Designing a minibinder against TraF

TraF is a protein from Pseudomonadota that helps assemble the pilus used in conjugal transfer. The site considered here was a patch of largely hydrophobic strands, bordered by helices and loops bearing several arginines.

The target sequence, possibly a single domain, was: MQRPVSTVAKRAWLDNRKADRDAVLTNLSQRYGLFYFFAQSCGACEVFSPILRSVADSHRMAVMAVSMDGGPSRDFPRYVVDSGQRARMGISGNETPALVLFDTATRKTIPVGYGILSADEIMERIFTLTNTKVGSDY

The starting binder, a helical design of 88 residues, was: GVDEIEKVFKELEKAEEVDEELGFTLMIYAGFIGAKIEVLRRMVEEEGDEEALEEMKRYQKLYKKFKKKAMKHGVPPAEFEVYDPLLQ

All structures and binding outcomes described here were computed predictions, and none came from an assay.

In the starting model, the binder's second helix laid Ile28, Tyr29, Phe32 and Ala35 across the target's strands, around Phe35, Met64 and Phe102. Its first helix ran past target Thr104 and Arg107, and its fourth followed the target from Arg78 to Ser83. Each round was compared with the baseline, the best design so far, which initially was this one.

In round 1, with Glu38Val/Arg42Tyr in place, the binder was predicted to bind about as before. Both positions lay on the second helix. Valine still rested against target Arg78 but could not keep glutamate's salt bridge to it, and tyrosine gave up the bridge to target Asp57. Neither charge pair appeared essential, although shifts elsewhere may have compensated. The baseline stayed.

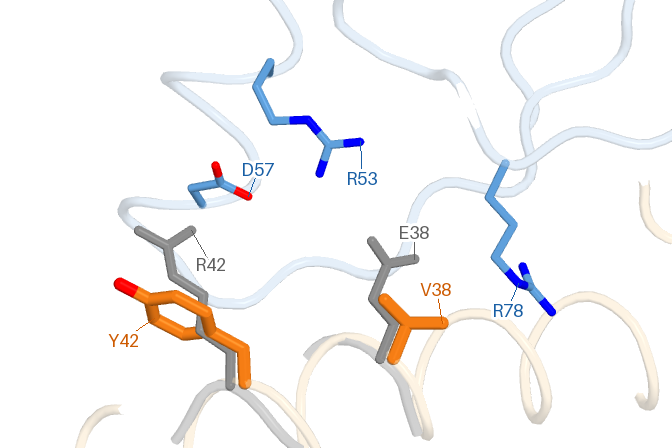
Glu38Val/Arg42Tyr beside target Arg53, Asp57 and Arg78, with old side chains gray, new ones orange and target residues blue. In every panel, a dashed line is a polar contact in that particular model; some don't hold up in repeat predictions, and the text doesn't count them.

Round 2 tried Leu12Arg/Glu20Tyr, and predicted binding deteriorated sharply. On the first helix, Leu12 had leaned against target Arg107, whereas arginine found no stable partner. Position 20, on the second helix, only grazed target Arg88 in either form. Binder Ile5 also lost target Thr104, and binder Lys36 lost its hydrogen bond to the backbone of target Ser29. Placing a positive charge near Arg107 was a plausible cause, though the changes were not separated. Both were dropped.

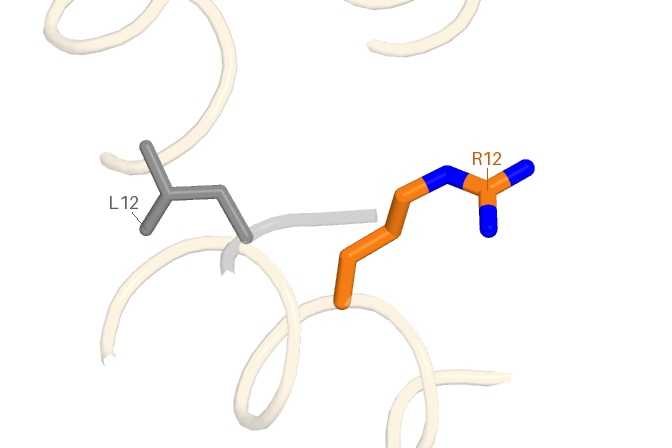
Leu12Arg, with the old binder laid onto the new pose and no target residue near enough to draw.

Carrying Leu12Asp/Ala35Phe in round 3, the binder was expected to bind far less readily. Asp12 formed a salt bridge with target Arg107, so an attractive charge pair was not enough to rescue the design. On the second helix, the new phenylalanine kept alanine's contacts with target Val63 and Met64 but exchanged Ala62 for Arg78. Lost hydrophobic packing at 12, excess bulk at 35, or both could have been responsible. Neither change was kept.

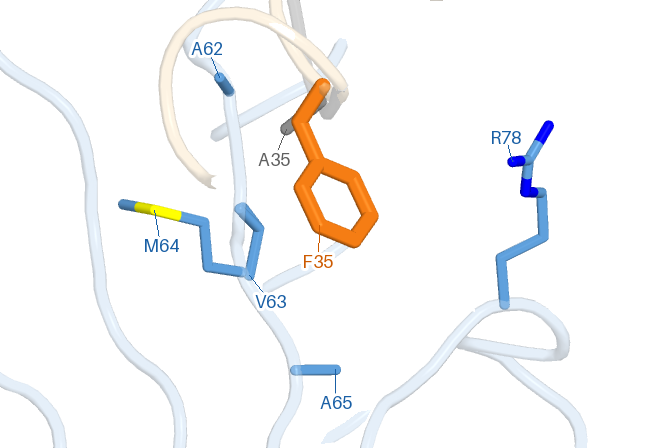
Ala35Phe among target Ala62, Val63, Met64, Ala65 and Arg78.

Swapping in Ile28Leu/Tyr29Phe in round 4 gave a stronger predicted binder. In the middle of the interface, Leu28 retained target Phe35 and Phe102 and reached Thr109 instead of Met89. Phe29 stayed against target Phe102, Thr104 and Arg107, despite losing tyrosine's hydrogen bond to the Thr104 backbone. Nearby, binder Thr25 gained target Arg107, and binder Phe32 gained target Tyr32, while some outlying contacts lapsed. The pair may have seated the second helix better on the hydrophobic strands, but neither change could be credited alone. Both entered the baseline.

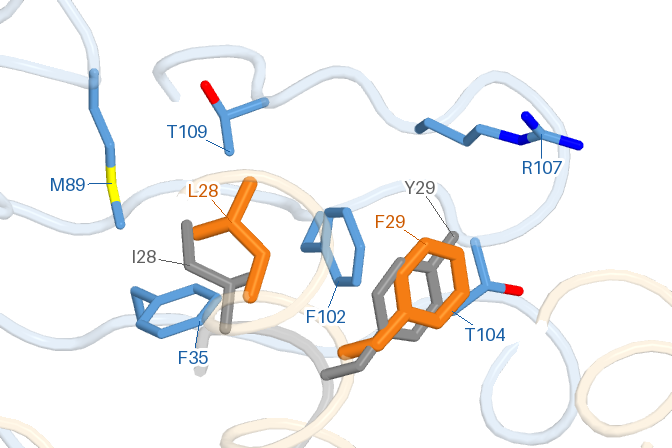
Ile28Leu/Tyr29Phe with target Phe35, Met89, Phe102, Thr104, Arg107 and Thr109.

Once Val8Leu/Phe24Leu was introduced in round 5, modelled binding remained much the same. Position 8, on the first helix, only brushed target Thr104 and Arg107 with either side chain. On the second helix, Leu24 covered target Arg88 and Met89 as phenylalanine had, suggesting that a hydrophobic side chain could serve there without being aromatic. The baseline was retained.

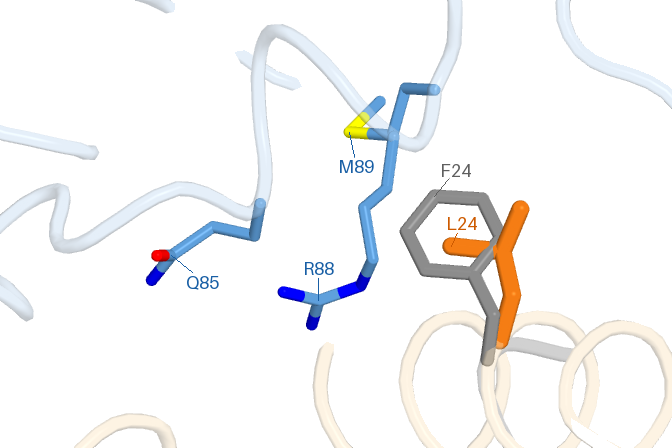
Phe24Leu beside target Gln85, Arg88 and Met89.

Round 6 brought Ile5Val/Glu11Gln, and predicted binding persisted essentially unchanged. On the first helix, the shorter Val5 no longer held target Thr104, and Gln11 replaced a salt bridge to target Arg107 with a hydrogen bond. This flank seemed to tolerate modest trimming and a lost charge. Neither change was carried forward.

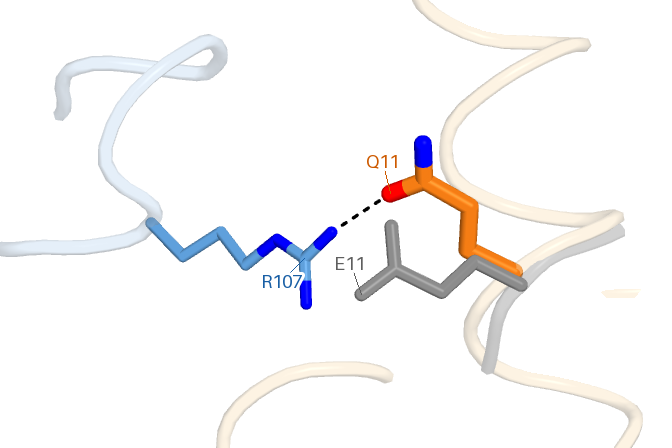
Glu11Gln next to target Arg107.

With Phe29Asp/Tyr83Trp in round 7, the binder was predicted to bind much less readily. Phe29 had lain against target Phe102, Thr104 and Arg107, but aspartate scarcely reached that surface. On the fourth helix, Trp83 lost tyrosine's contacts with target Tyr79 and Val81, including a backbone hydrogen bond to Tyr79. The bridge from binder Glu11 to target Arg107 also broke. A small charged group is costly to strip of water and a poor substitute for a ring, which made position 29 the likelier cause, though tryptophan may have contributed. The pair was discarded.

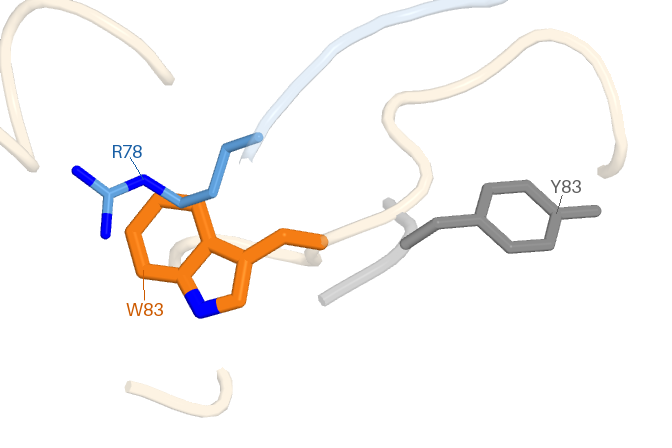
Tyr83Trp near target Arg78, with the old binder laid onto the new pose.

Substituting Glu47Gln/Glu79Lys in round 8 left a roughly equal predicted binder. Gln47, on the second helix, lost a salt bridge to target Arg60. On the fourth, Lys79 hydrogen-bonded to target Ser83 as glutamate had, adding a bond to its backbone but leaving target Gln85. Serine can both donate and accept hydrogen bonds, which may explain why charge reversal was tolerated. The baseline stood.

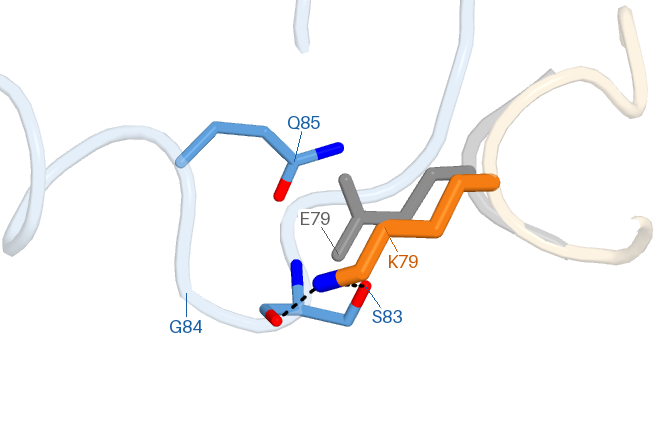
Glu79Lys with target Ser83, Gly84 and Gln85.

After Glu20Gln/Glu38Asp in round 9, the binder was expected to hold the target about as tightly. Position 20 bonded to target Arg88 through its own backbone, which glutamine preserved. Asp38, though shorter than glutamate, kept both the packing and the salt bridge with target Arg78. These conservative changes altered little chemistry and were not retained.

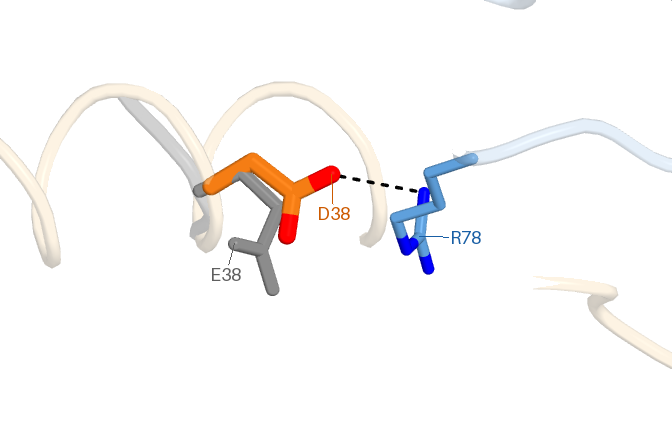
Glu38Asp beside target Arg78.

Round 10 tried Gly31Ser/Asp84Thr, and predicted binding improved. On the second helix, Gly31 had hardly reached target Met64, whereas serine settled against both Met64 and Phe35 of the target. On the fourth, Thr84 gave up aspartate's contact with target Arg78. Among other shifts, binder Phe32 gained target Met64, and binder Lys36 regained a bond to the backbone of target Arg60. Serine plausibly filled a small gap, and replacing glycine can also steady a helix, but its effect was not isolated. Both changes joined the baseline.

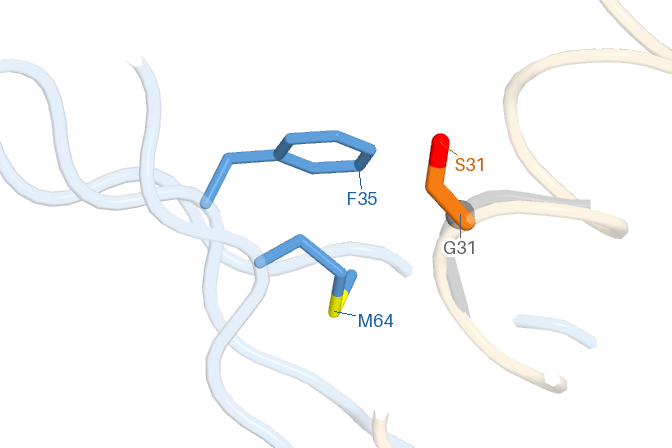
Gly31Ser with target Phe35 and Met64.

Bearing Val39Met/Leu86Gln in round 11, the binder was computed to bind less readily. Met39, on the second helix, kept valine's contact with target Arg60 and extended to Ala62, but binder Lys36 and Glu47 lost their bonds to that arginine. On the fourth helix, Gln86 lost leucine's contact with target Arg78. The longer methionine may have disturbed its neighbors, although the loss at 86 could also have mattered. Both changes were set aside.

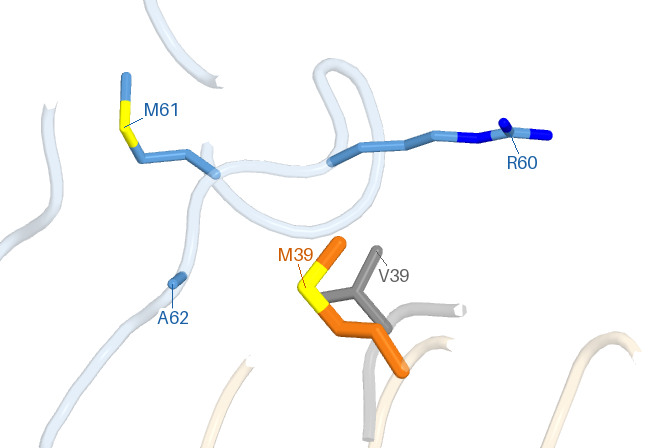
Val39Met near target Arg60, Met61 and Ala62.

Swapping in Ala35Phe/Glu38Gln in round 12 made a weaker predicted binder. The phenylalanine again left target Ala62 and met Val63, Met64 and Arg78. Gln38 lost the salt bridge to target Arg78, and binder Tyr83 lost touch with it too. Since round 1 had tolerated losing that bridge, and both designs with phenylalanine at 35 had fared worse, crowding by the ring was the more likely explanation. The baseline was kept.

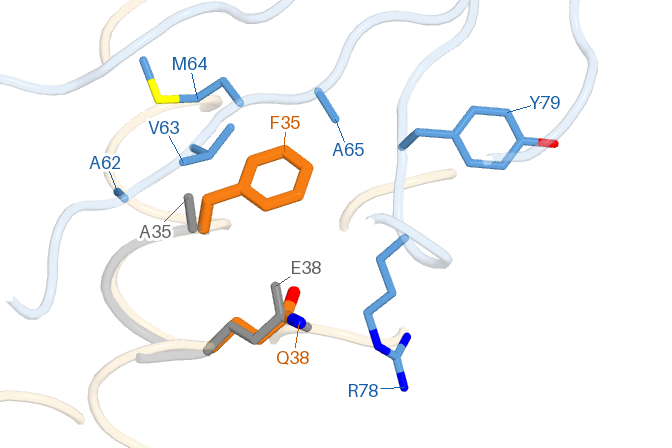
Ala35Phe/Glu38Gln among target Ala62, Val63, Met64, Ala65, Arg78 and Tyr79.

With Met43Ala/Glu47Asp in place in round 13, predicted affinity stayed about level. Both shorter side chains on the second helix nearly lost target Arg60, removing methionine's packing and glutamate's salt bridge. Binder Asp49 formed a bridge to that arginine instead, perhaps compensating, as a long and flexible arginine can change partners. Neither change was adopted.

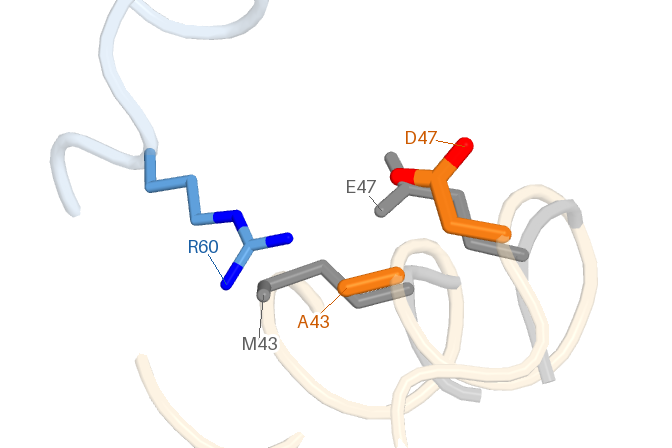
Met43Ala/Glu47Asp beside target Arg60.

Round 14 introduced Glu47Gln/Glu79Tyr, and computed binding was largely unchanged. Gln47 again gave up the bridge to target Arg60. The tyrosine lay against target Gln85 in place of glutamate's hydrogen bonds to Ser83 and Gln85. Such bonds may have been worth little because water can satisfy the same groups. The baseline remained.

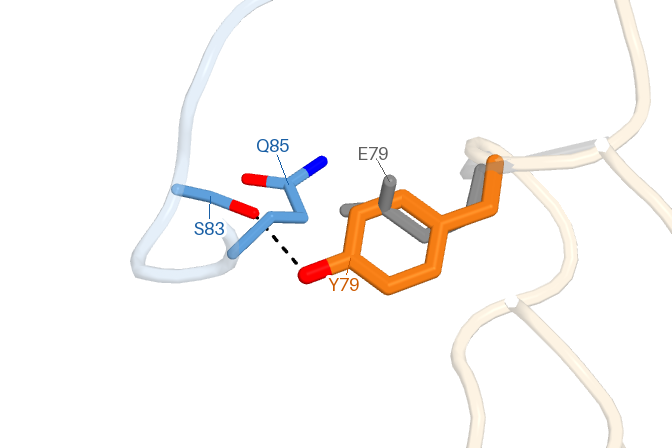
Glu79Tyr with target Ser83 and Gln85.

Carrying Ala35Leu/Glu79Gln in round 15, the binder was predicted to bind about as readily. Leu35 kept target Ala62 and Met64 and added Val63. Gln79 preserved the hydrogen bonds to target Ser83 and Gln85 and also reached the backbone of Val81. Position 35 thus had room for more than alanine, and leucine may have adapted where a rigid ring could not. The added contacts brought no clear gain, and the pair was not kept.

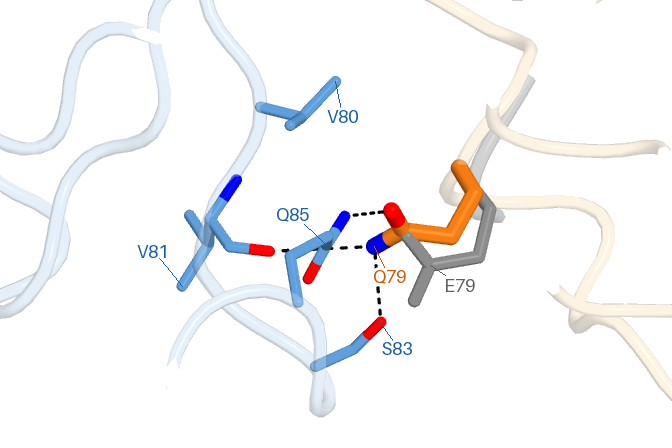
Glu79Gln near target Val80, Val81, Ser83 and Gln85.

Substituting Arg42Glu/Met43Arg in round 16 gave a comparable predicted binder. Glu42 turned a salt bridge with target Asp57 into a meeting of negative charges. Arg43 lay against target Arg60 as methionine had, now with a like charge, and binder Glu47 lost its bridge there. The contacts did not explain the absence of a penalty, though solvent may have screened these charges. The baseline stayed.

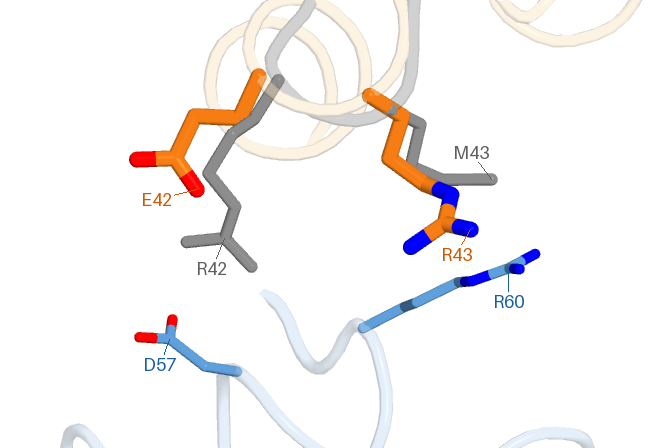
Arg42Glu/Met43Arg beside target Asp57 and Arg60.

Once Glu79Val/Leu86Glu was made in round 17, the binder was expected to bind much as before. Val79 traded hydrogen bonds to target Ser83 and Gln85 for packing against Gln85. Glu86 lost leucine's contact with target Arg78 and formed no lasting bridge, despite its opposite charge. Binder Tyr83 gained a backbone bond and packing with target Tyr79, so the fourth helix seemed able to adjust. Leu86 therefore looked replaceable, pointing tentatively to methionine as the problem in round 11. Neither change was retained.

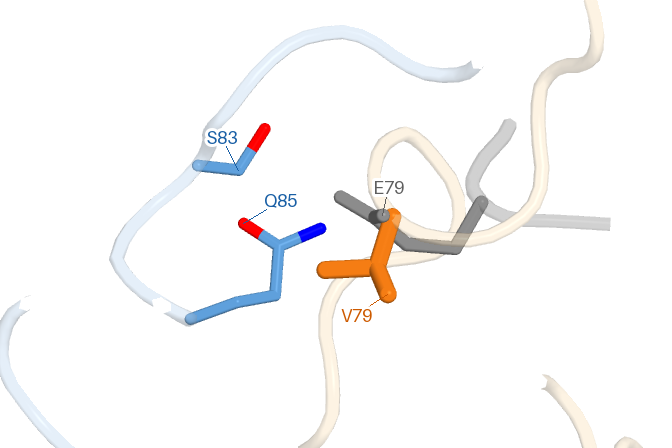
Glu79Val with target Ser83 and Gln85.

Round 18 tried Glu20Gln/Lys36Asp, and predicted binding deteriorated greatly. The variant could not be placed reliably on the target, so its contacts were unknown. In the baseline, the backbone of Glu20 had bonded to target Arg88, and Lys36, on the second helix, had bonded to the backbones of target Ser29 and Arg60. Glu20Gln had been tolerated in round 9, which implicated Lys36Asp. Lysine can donate hydrogen bonds to backbone carbonyls, whereas the short, negative aspartate would probably repel them. The pair was rejected.

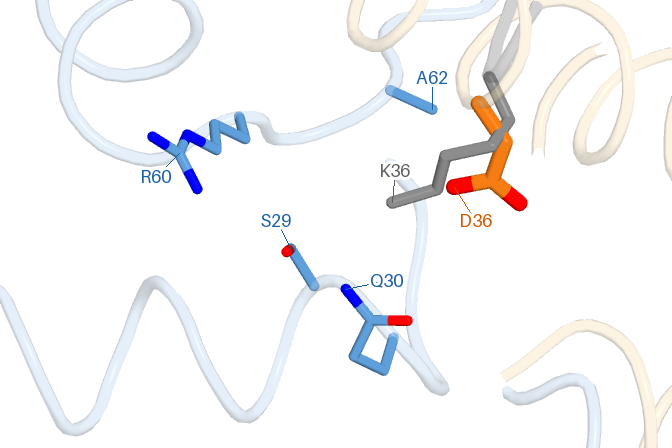
Lys36Asp, with the variant laid onto the earlier design's pose, near target Ser29, Gln30, Arg60 and Ala62.

With Ile5Phe/Met27Gln in round 19, modelled binding held about steady. Phe5 rested on target Thr104 as isoleucine had, and position 27, on the second helix, still only skimmed target Gln85. Binder Gly1 lost its backbone bond to target Gln30, and binder Leu12 lost target Arg107. That last contact had also lapsed harmlessly in round 17, so any harm from charged residues at 12 may have involved the binder's own packing. The baseline was unchanged.

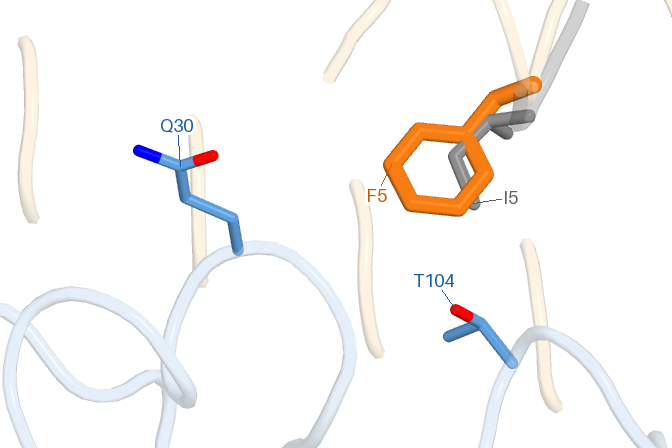
Ile5Phe beside target Gln30 and Thr104.

The best design overall was the baseline from round 10, carrying Ile28Leu/Tyr29Phe/Gly31Ser/Asp84Thr. It was predicted to bind far better than the start, with a confidently modelled interface.

Its sequence was: GVDEIEKVFKELEKAEEVDEELGFTLMLFASFIGAKIEVLRRMVEEEGDEEALEEMKRYQKLYKKFKKKAMKHGVPPAEFEVYTPLLQ

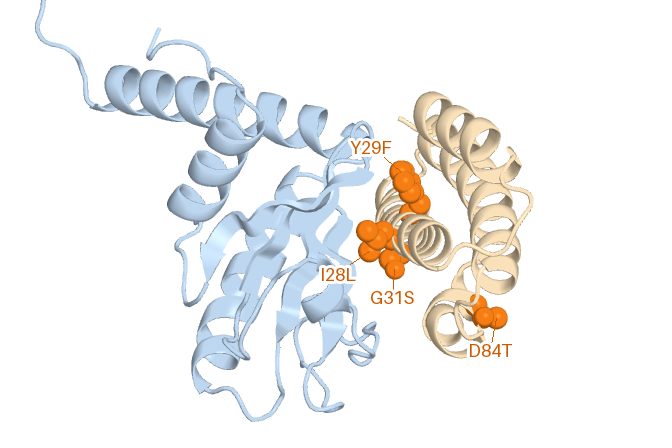
The whole final complex, with the target pale blue, the binder pale orange and side chains that differ from the start as orange spheres.

Taken together, the predictions favored a binder whose second helix fitted closely onto the target's hydrophobic strands. That meant leucine at 28 with phenylalanine at 29 around target Phe102, and a small serine at 31 against target Phe35 and Met64, tested only alongside threonine at 84. Binder Phe32 lay at the center of this patch but was never varied. Alanine or leucine suited position 35, and phenylalanine or leucine suited 24. Beside this core, the favored designs kept lysine at 36 to bond with the target backbone, a compact valine at 39 and leucine at 12.

The predictions argued against aspartate at binder positions 29 or 36, either charge at 12, phenylalanine at 35 and, less certainly, methionine at 39, although each was tried with a second change. Binder positions 11, 38, 42, 43, 47 and 79 tolerated lost or altered contacts. Despite the arginines surrounding the site, predicted binding seemed to depend more on a snug central fit than on any individual salt bridge at the rim.